The target is a bacterial helicase-related protein, or possibly one domain of it: MIELLTKKHPKEKVLVFSQFADTVRYLERRLKGAGVNAMAAVSGDTSDPTSFAWRFSPGSNNKRDKIKIAEELRVLIATDVLSEGQNLQDGAILVNYDLP

The starting nanobody was: EVQLVESGGGLVQAGDSLRLSCTASGRTGSIIVAAWFRQAPGKEREFVSVIIPVIGLTDYADSVRGRFSISADSAKNTVYLQMNSLKPEDTAVYYCAVELKSEGYDSINLGNLDHWGQGTQVTVSS

Predicted complex (target, then binder):
Amino acid sequence: MIELLTKKHPKEKVLVFSQFADTVRYLERRLKGAGVNAMAAVSGDTSDPTSFAWRFSPGSNNKRDKIKIAEELRVLIATDVLSEGQNLQDGAILVNYDLP
Amino acid sequence: EVQLVESGGGLVQAGDSLRLSCTASGRTGSIIVAAWFRQAPGKEREFVSVIIPVIGLTDYADSVRGRFSISADSAKNTVYLQMNSLKPEDTAVYYCAVELKSEGYDSINLGNLDHWGQGTQVTVSS
Repeated sequence: MIELLTKKHPKEKVLVFSQFADTVRYLERRLKGAGVNAMAAVSGDTSDPTSFAWRFSPGSNNKRDKIKIAEELRVLIATDVLSEGQNLQDGAILVNYDLP
Repeated sequence: EVQLVESGGGLVQAGDSLRLSCTASGRTGSIIVAAWFRQAPGKEREFVSVIIPVIGLTDYADSVRGRFSISADSAKNTVYLQMNSLKPEDTAVYYCAVELKSEGYDSINLGNLDHWGQGTQVTVSS
């Protein structure tokens, strides 16, 4: 049941990496179509990637007081641009989406 | 100790359907990623399908998109691959691979999942 899934995993944050911006955009479309709401995609063309890191990982960035619950991200889909210089340690699950 | 048991393979004709199953036993954590791979004789193992239940993602290789469907039953720690409109090019040994939830941080590489089944043969005659 969709309702149970959203209540069942409020702390399980998922970071999905791909080398390819096209894959990141593809995954964003797939997850939006599946009804995932607290999600964002970040690539090299994204303005202000730091704000997405704060929304995904407010605890580890000391931004808990500045990020509202409605703004907090549960799923972040990103290229490597976000992993350089950003703190994403609130994420409990990291998936490297580089298919062989 | 985790054991993956695949079933459902066999010999069929082009156009037929098969359903593969993969069950994780050993009472470890729930499945957080499951995937199917296949390997035809003389070829490298290739990706077929993936499911990431916690985010509701399913994905497929282009060669099977629209014909194959992956699903999971988390209560049974079982993953399925429904294969419709089978072609001779689908002939391969099919492998289930999974990553199971730990109590801490989980880092998953879809190119190198932790647990693999022994494989089940699918043969599609023309």

Residues are numbered sequentially along each chain, not by an antibody scheme. All structures and outcomes here were computed, and no affinity was measured.

The site combined a hydrophobic sheet surface (target Val14, Val75, Ile93 and Val95) with a helix carrying Tyr26, Arg30 and Leu31. The nanobody's CDR3 paired with the target backbone from Ala92 to Asn96, like an added strand. CDR2 laid aliphatic side chains between sheet and helix, and its Asp59 hydrogen-bonded to target Tyr26 and Tyr97.

The first step, S107Y, N109L and G111N, changed CDR3 residues that grazed target Leu94, Asn96, Asp98 and Pro100. It ranked far lower than the start, which remained the running best. No reliable pose emerged, so the cause could not be traced.

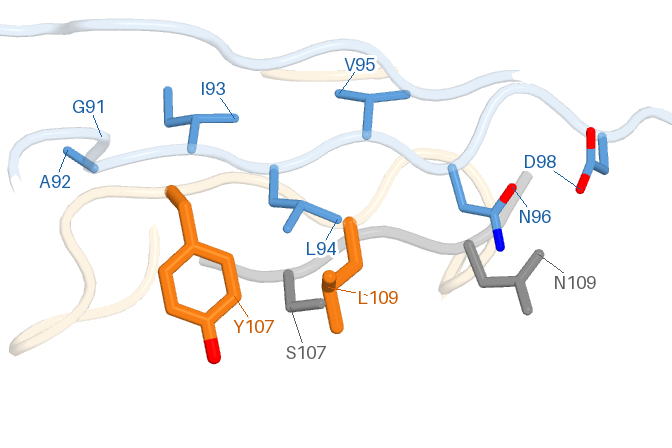
S107Y and N109L are overlaid on the earlier pose near target Leu94, Asn96 and Asp98, with old side chains gray, new ones orange and target residues blue. Throughout, dashed lines are the polar contacts of just the one model drawn; the description keeps to bonds found in a majority of the models.

Next came I51K, V54I and D106L. Binder Ile51 had no stable contact, Val54 lay against target His9 and Val14, and Asp106 paired with the backbone of target Ala92 and Leu94. Predicted binding improved, and this became the running best. Ile54 now met target Glu12 and Val14, Leu106 kept the pairing, and Lys51 stayed free. Binder Ile31 gained packing on target Ile2 and Leu4. Extra hydrophobic bulk may have helped, though no mutation was isolated.

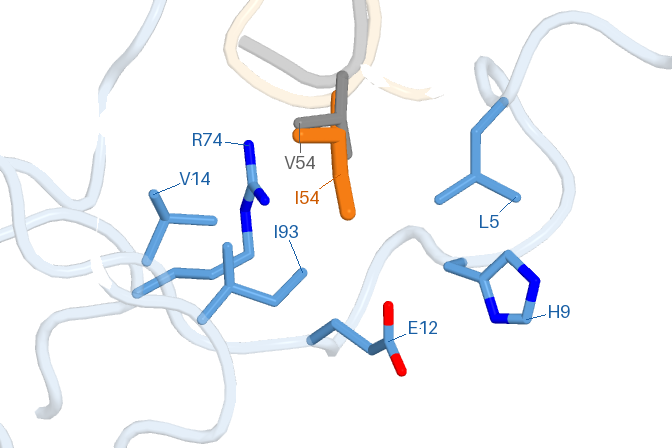
V54I is shown with target His9, Glu12, Val14 and Arg74.

S30R, S107W and L110F followed. The two serines brushed target Glu3 and Leu94, while binder Leu110 sat among target Val95, Tyr97 and Leu99. The calculation strongly disfavored the variant and could not place it confidently. Either aromatic ring might have crowded the paired strand.

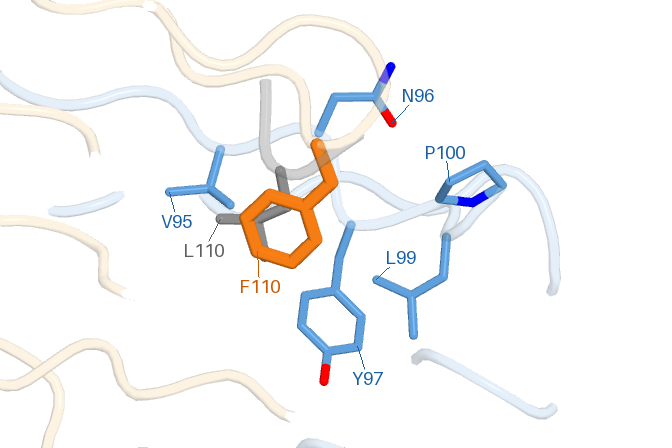
L110F is shown with target Val95, Tyr97 and Leu99.

K101R, Y105Q and I108M altered, respectively, a salt bridge to target Glu12 and packing on target Ala92 and Val95. The variant underperformed in silico. All those interactions survived, and Arg101 even reached target His9, so the contacts did not explain the drop.

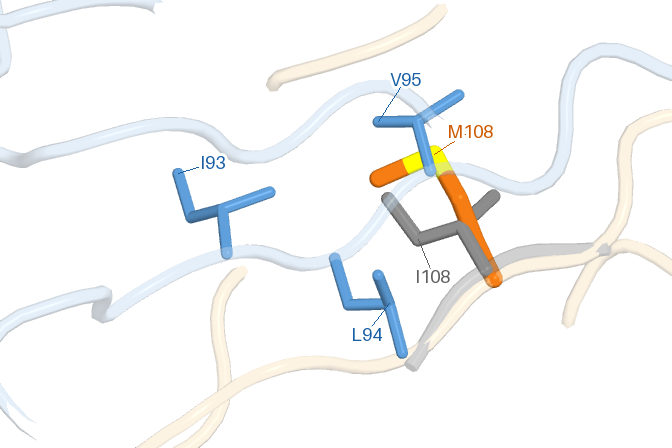
I108M appears beside target Ile93, Leu94 and Val95.

G26R, at a CDR1 position without a steady partner, was paired with L110Y, at the leucine against target Val95, Tyr97 and Leu99. Predicted binding was greatly reduced, with no dependable pose. Taken with L110F, this suggested a poor fit for rings at binder position 110, although neither was tested alone.

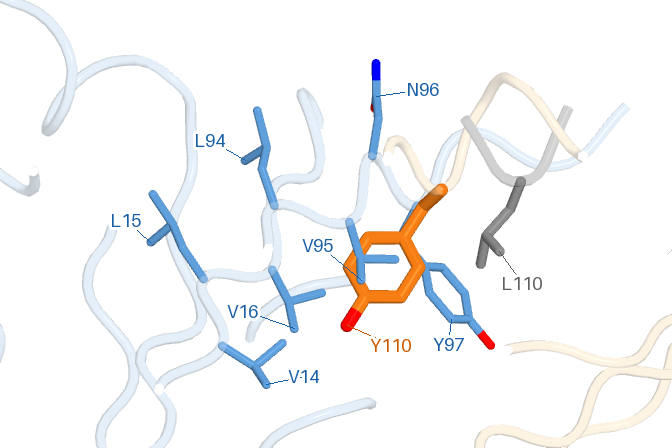
L110Y is overlaid on the earlier pose near target Val95, Asn96 and Tyr97.

The next step combined I55M, D59Y and Y105I. Binder Ile55 had touched target Val14 and Val75, and Tyr105 target Ala92. Asp59 had bonded to both target tyrosines and formed a salt bridge with target Arg30. The design ranked far lower and gave no trustworthy complex. Losing the carboxylate that served those polar partners was a plausible cause.

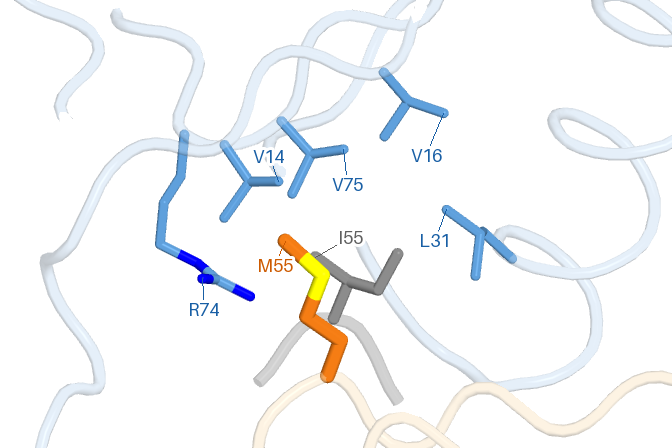
I55M is overlaid on the earlier pose near target Val14, Leu31 and Val75.

I31E and I108F replaced two isoleucines, the first against target Ile2 and Leu4, the second against target Val95. The pair was expected to reduce affinity. Glu31 touched target Met1 instead, while Phe108 retained its packing and strand pairing. A charge may have suited the hydrophobic N-terminal residues poorly, but the larger ring could also have contributed.

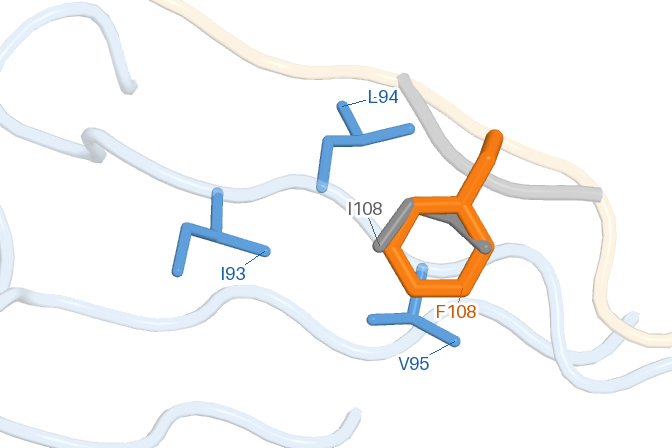
I108F is shown with target Ile93, Leu94 and Val95.

K51I, Y105P and L106Q reverted the uncontacted lysine, removed the tyrosine on target Ala92, and changed a leucine that bonded through its backbone. Predicted binding was essentially unchanged, and the running best stayed. The pose shifted, losing Ile31's packing and the salt bridge to target Glu12. Gln106 kept the strand pairing, suggesting that the backbone mattered most there.

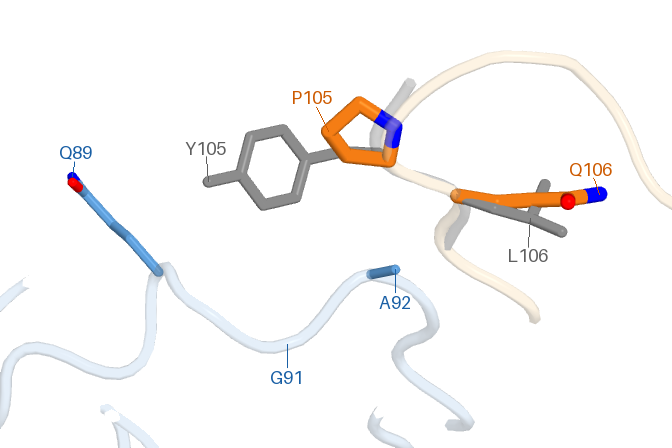
L106Q and Y105P appear beside target Gln89, Gly91 and Ala92.

I31T, D59F and K101R changed the binder's contacts with the target's N-terminus, its Tyr26, Arg30 and Tyr97 cluster, and its Glu12. The variant underperformed badly in silico, leaving no credible pose. Suspicion again fell on losing Asp59, since phenylalanine could supply neither its hydrogen bonds nor its charge.

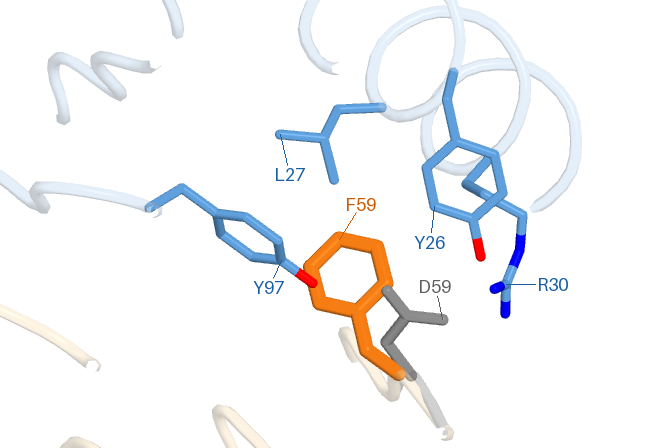
D59F is overlaid on the earlier pose near target Tyr26, Arg30 and Tyr97.

In CDR1, T28L and S30D replaced residues that only skimmed target Met1, Ile2 and Glu3. The result ranked about level with the running best and was not kept. Asp30 formed a salt bridge with target Lys8 and a hydrogen bond with target His9, but Leu28 found no partner and Ile31 left target Leu4. Gains and losses may have cancelled.

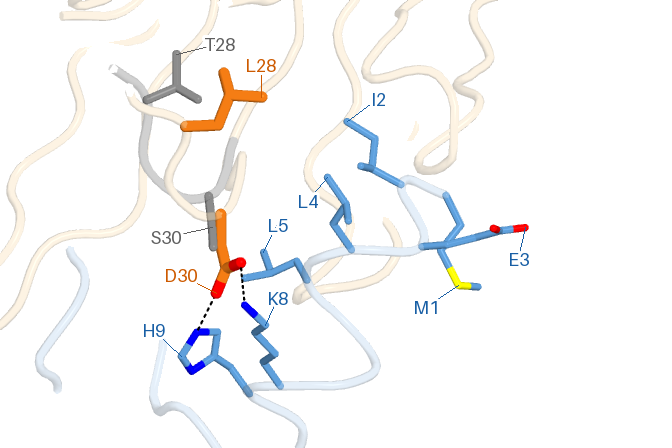
S30D and T28L are shown with target Met1 to Leu5, Lys8 and His9.

Then came I54N, T58A and G104V. Binder Ile54 had rested on target Glu12 and Val14, Thr58's backbone had bonded to target Arg30, and Gly104 had grazed target Ala92. Predicted binding fell sharply, and the pose was uncertain. Lost hydrophobic packing or a less flexible CDR3 could each have been responsible.

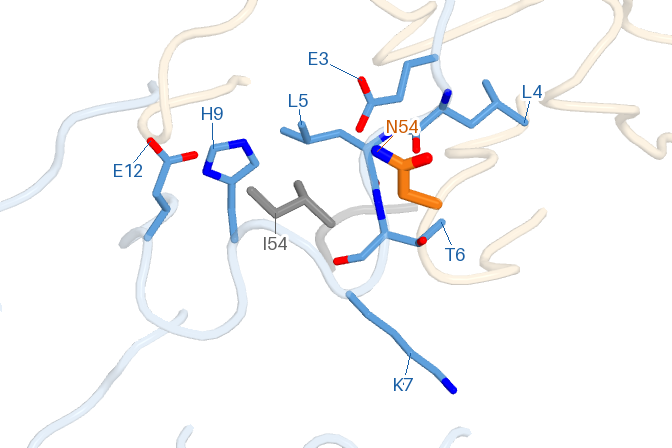
I54N is overlaid on the earlier pose near target Leu5, His9 and Glu12.

I31Y, P53W and I54Q changed the isoleucine on target Ile2 and Leu4, a proline just reaching target Leu5, and the isoleucine on target Glu12 and Val14. The calculation had no clear preference, so the running best stood. In a shifted pose, Tyr31 lost steady contact, while Gln54 hydrogen-bonded to target Glu12 and met target Ile93. Position 54 could apparently accept a polar residue that found a partner.

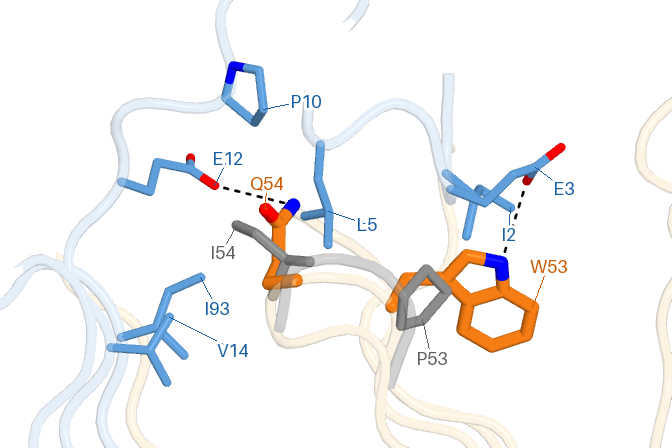
I54Q and P53W appear with target Leu5, Glu12, Val14 and Ile93.

A34M, P53S and S107Q involved an alanine with no stable contact and residues lightly touching target Leu5 and Leu94. This variant outperformed the running best in silico and replaced it. Met34 reached target Leu4, Ser53 hydrogen-bonded to the backbone of target Leu5, and Gln107 lay against target Leu94. Firmer contact at any of these loose edges could have explained the gain.

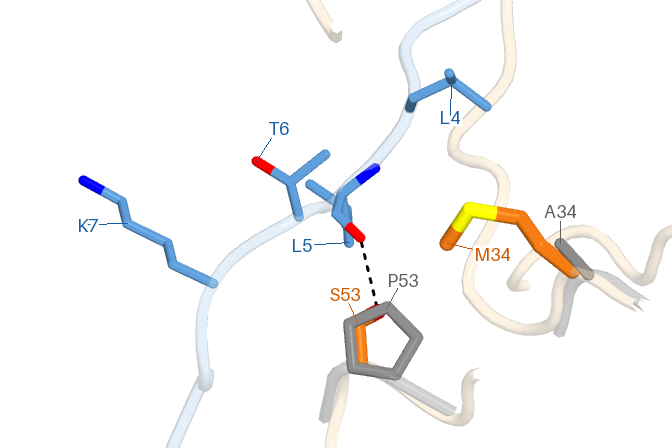
P53S and A34M are shown with target Leu4, Leu5, Thr6 and Lys7.

On that design came I31L and K101R. Binder Ile31 had packed against target Ile2 and Leu4 and paired with the neighboring backbone, while Lys101 bridged to target Glu12. The mutations were expected to enhance affinity and were carried forward. Arg101 kept the salt bridge and added packing on target Ile93, whereas Leu31 only grazed target Leu4 and Ser53 lost its hydrogen bond. Arginine's reach may have helped, but K101R had also appeared in lower-ranked variants, so the company it kept probably mattered.

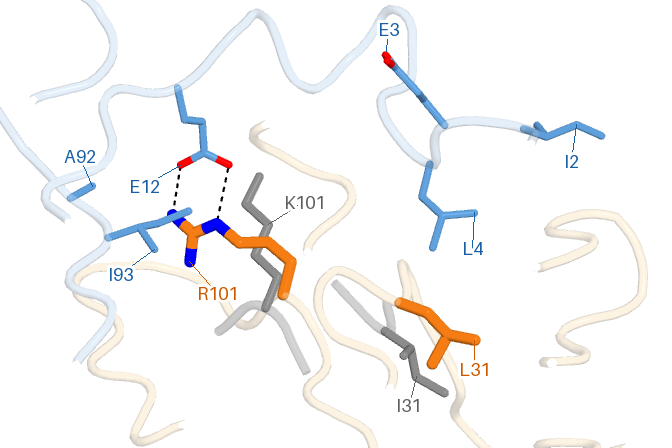
I31L and K101R appear with target Ile2, Leu4, Glu12 and Ile93.

D59M, R101K and Q107A changed the aspartate linking target Tyr26, Arg30 and Tyr97, the arginine on target Glu12 and Ile93, and the glutamine on target Leu94. The design ranked far lower and could not be placed reliably. Lys101 had served in earlier running bests, so losing Asp59 seemed a likelier cause.

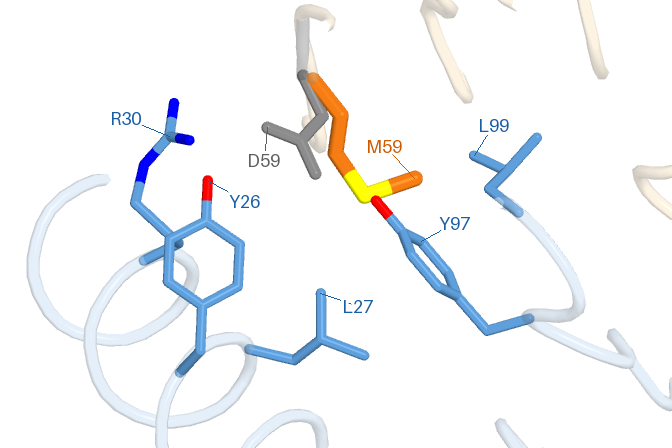
D59M is overlaid on the earlier pose near target Tyr26, Arg30 and Tyr97.

K51Q and L57M replaced the free lysine and a leucine against target Leu31 and Tyr97. Predicted binding was about the same, and neither was retained. Gln51 touched target Ile2 and Met57 added target Leu27, while Ile54 lost target Leu5. Methionine seemed to do much the same hydrophobic job as leucine.

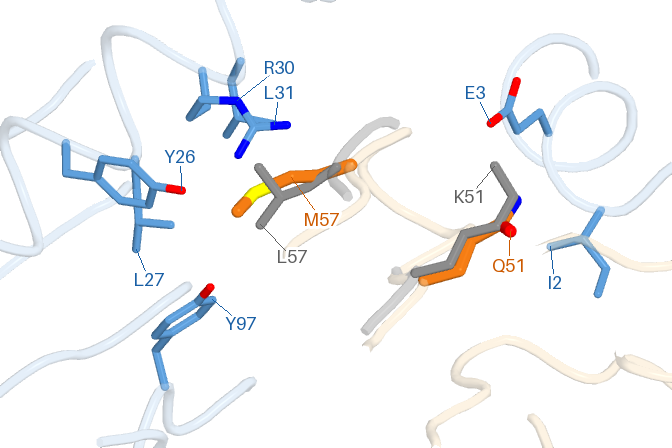
L57M and K51Q are shown with target Ile2, Leu27, Leu31 and Tyr97.

L57R, R101I and G111Q altered that same leucine, the arginine bridging to target Glu12, and a glycine whose backbone bonded to target Asp98. The combination was heavily disfavored by the calculation, with no convincing pose. A charge in a hydrophobic patch, a lost salt bridge and a constrained backbone were all possible reasons.

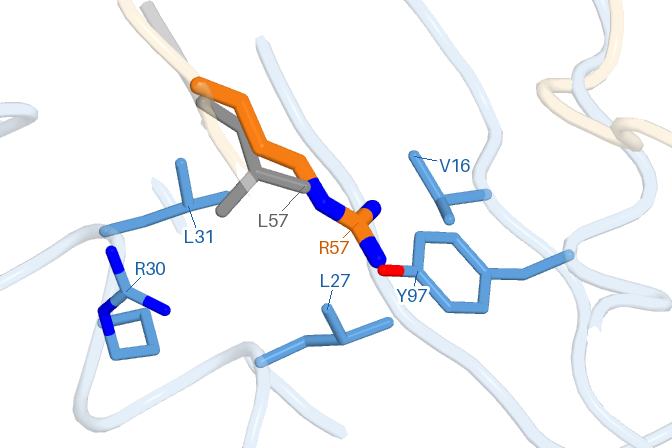
L57R is overlaid on the earlier pose near target Leu27, Arg30, Leu31 and Tyr97.

The overall best carried I31L, A34M, I51K, P53S, V54I, K101R, D106L and S107Q. It ranked far higher than the start and had a confidently predicted interface. Its sequence was: EVQLVESGGGLVQAGDSLRLSCTASGRTGSLIVMAWFRQAPGKEREFVSVKISIIGLTDYADSVRGRFSISADSAKNTVYLQMNSLKPEDTAVYYCAVELRSEGYLQINLGNLDHWGQGTQVTVSS

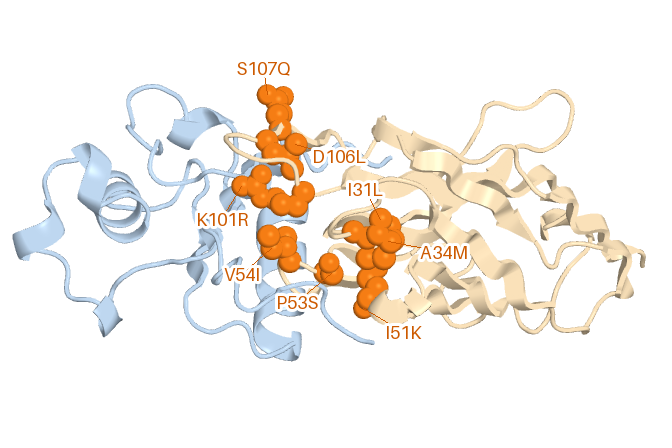
The whole complex is shown with the target pale blue, the binder pale orange and side chains that differ from the start as orange spheres.

Against this target, the predictions favored a CDR3 that paired with target Ala92, Leu94 and Asn96 through the backbone of binder positions 106, 108 and 110. Position 106 tolerated different side chains, while the best designs kept aliphatic Ile108 and Leu110 over target Val95. In CDR2 they favored hydrophobic residues at 54, 55 and 57 to cover target Val14, Val75 and Leu31, with some room for Gln54 or Met57. The polar anchors were binder Asp59, facing target Tyr26, Arg30 and Tyr97, and a positive residue at 101, facing target Glu12. Binder Met34, Ser53 and Gln107 were favored as a group at the edges.

Because mutations always came together, the cautions are inferences. The predictions argued most consistently against replacing binder Asp59 and against aromatic rings at 107 or 110, and more tentatively against replacing Ile108 or putting a charge at 57.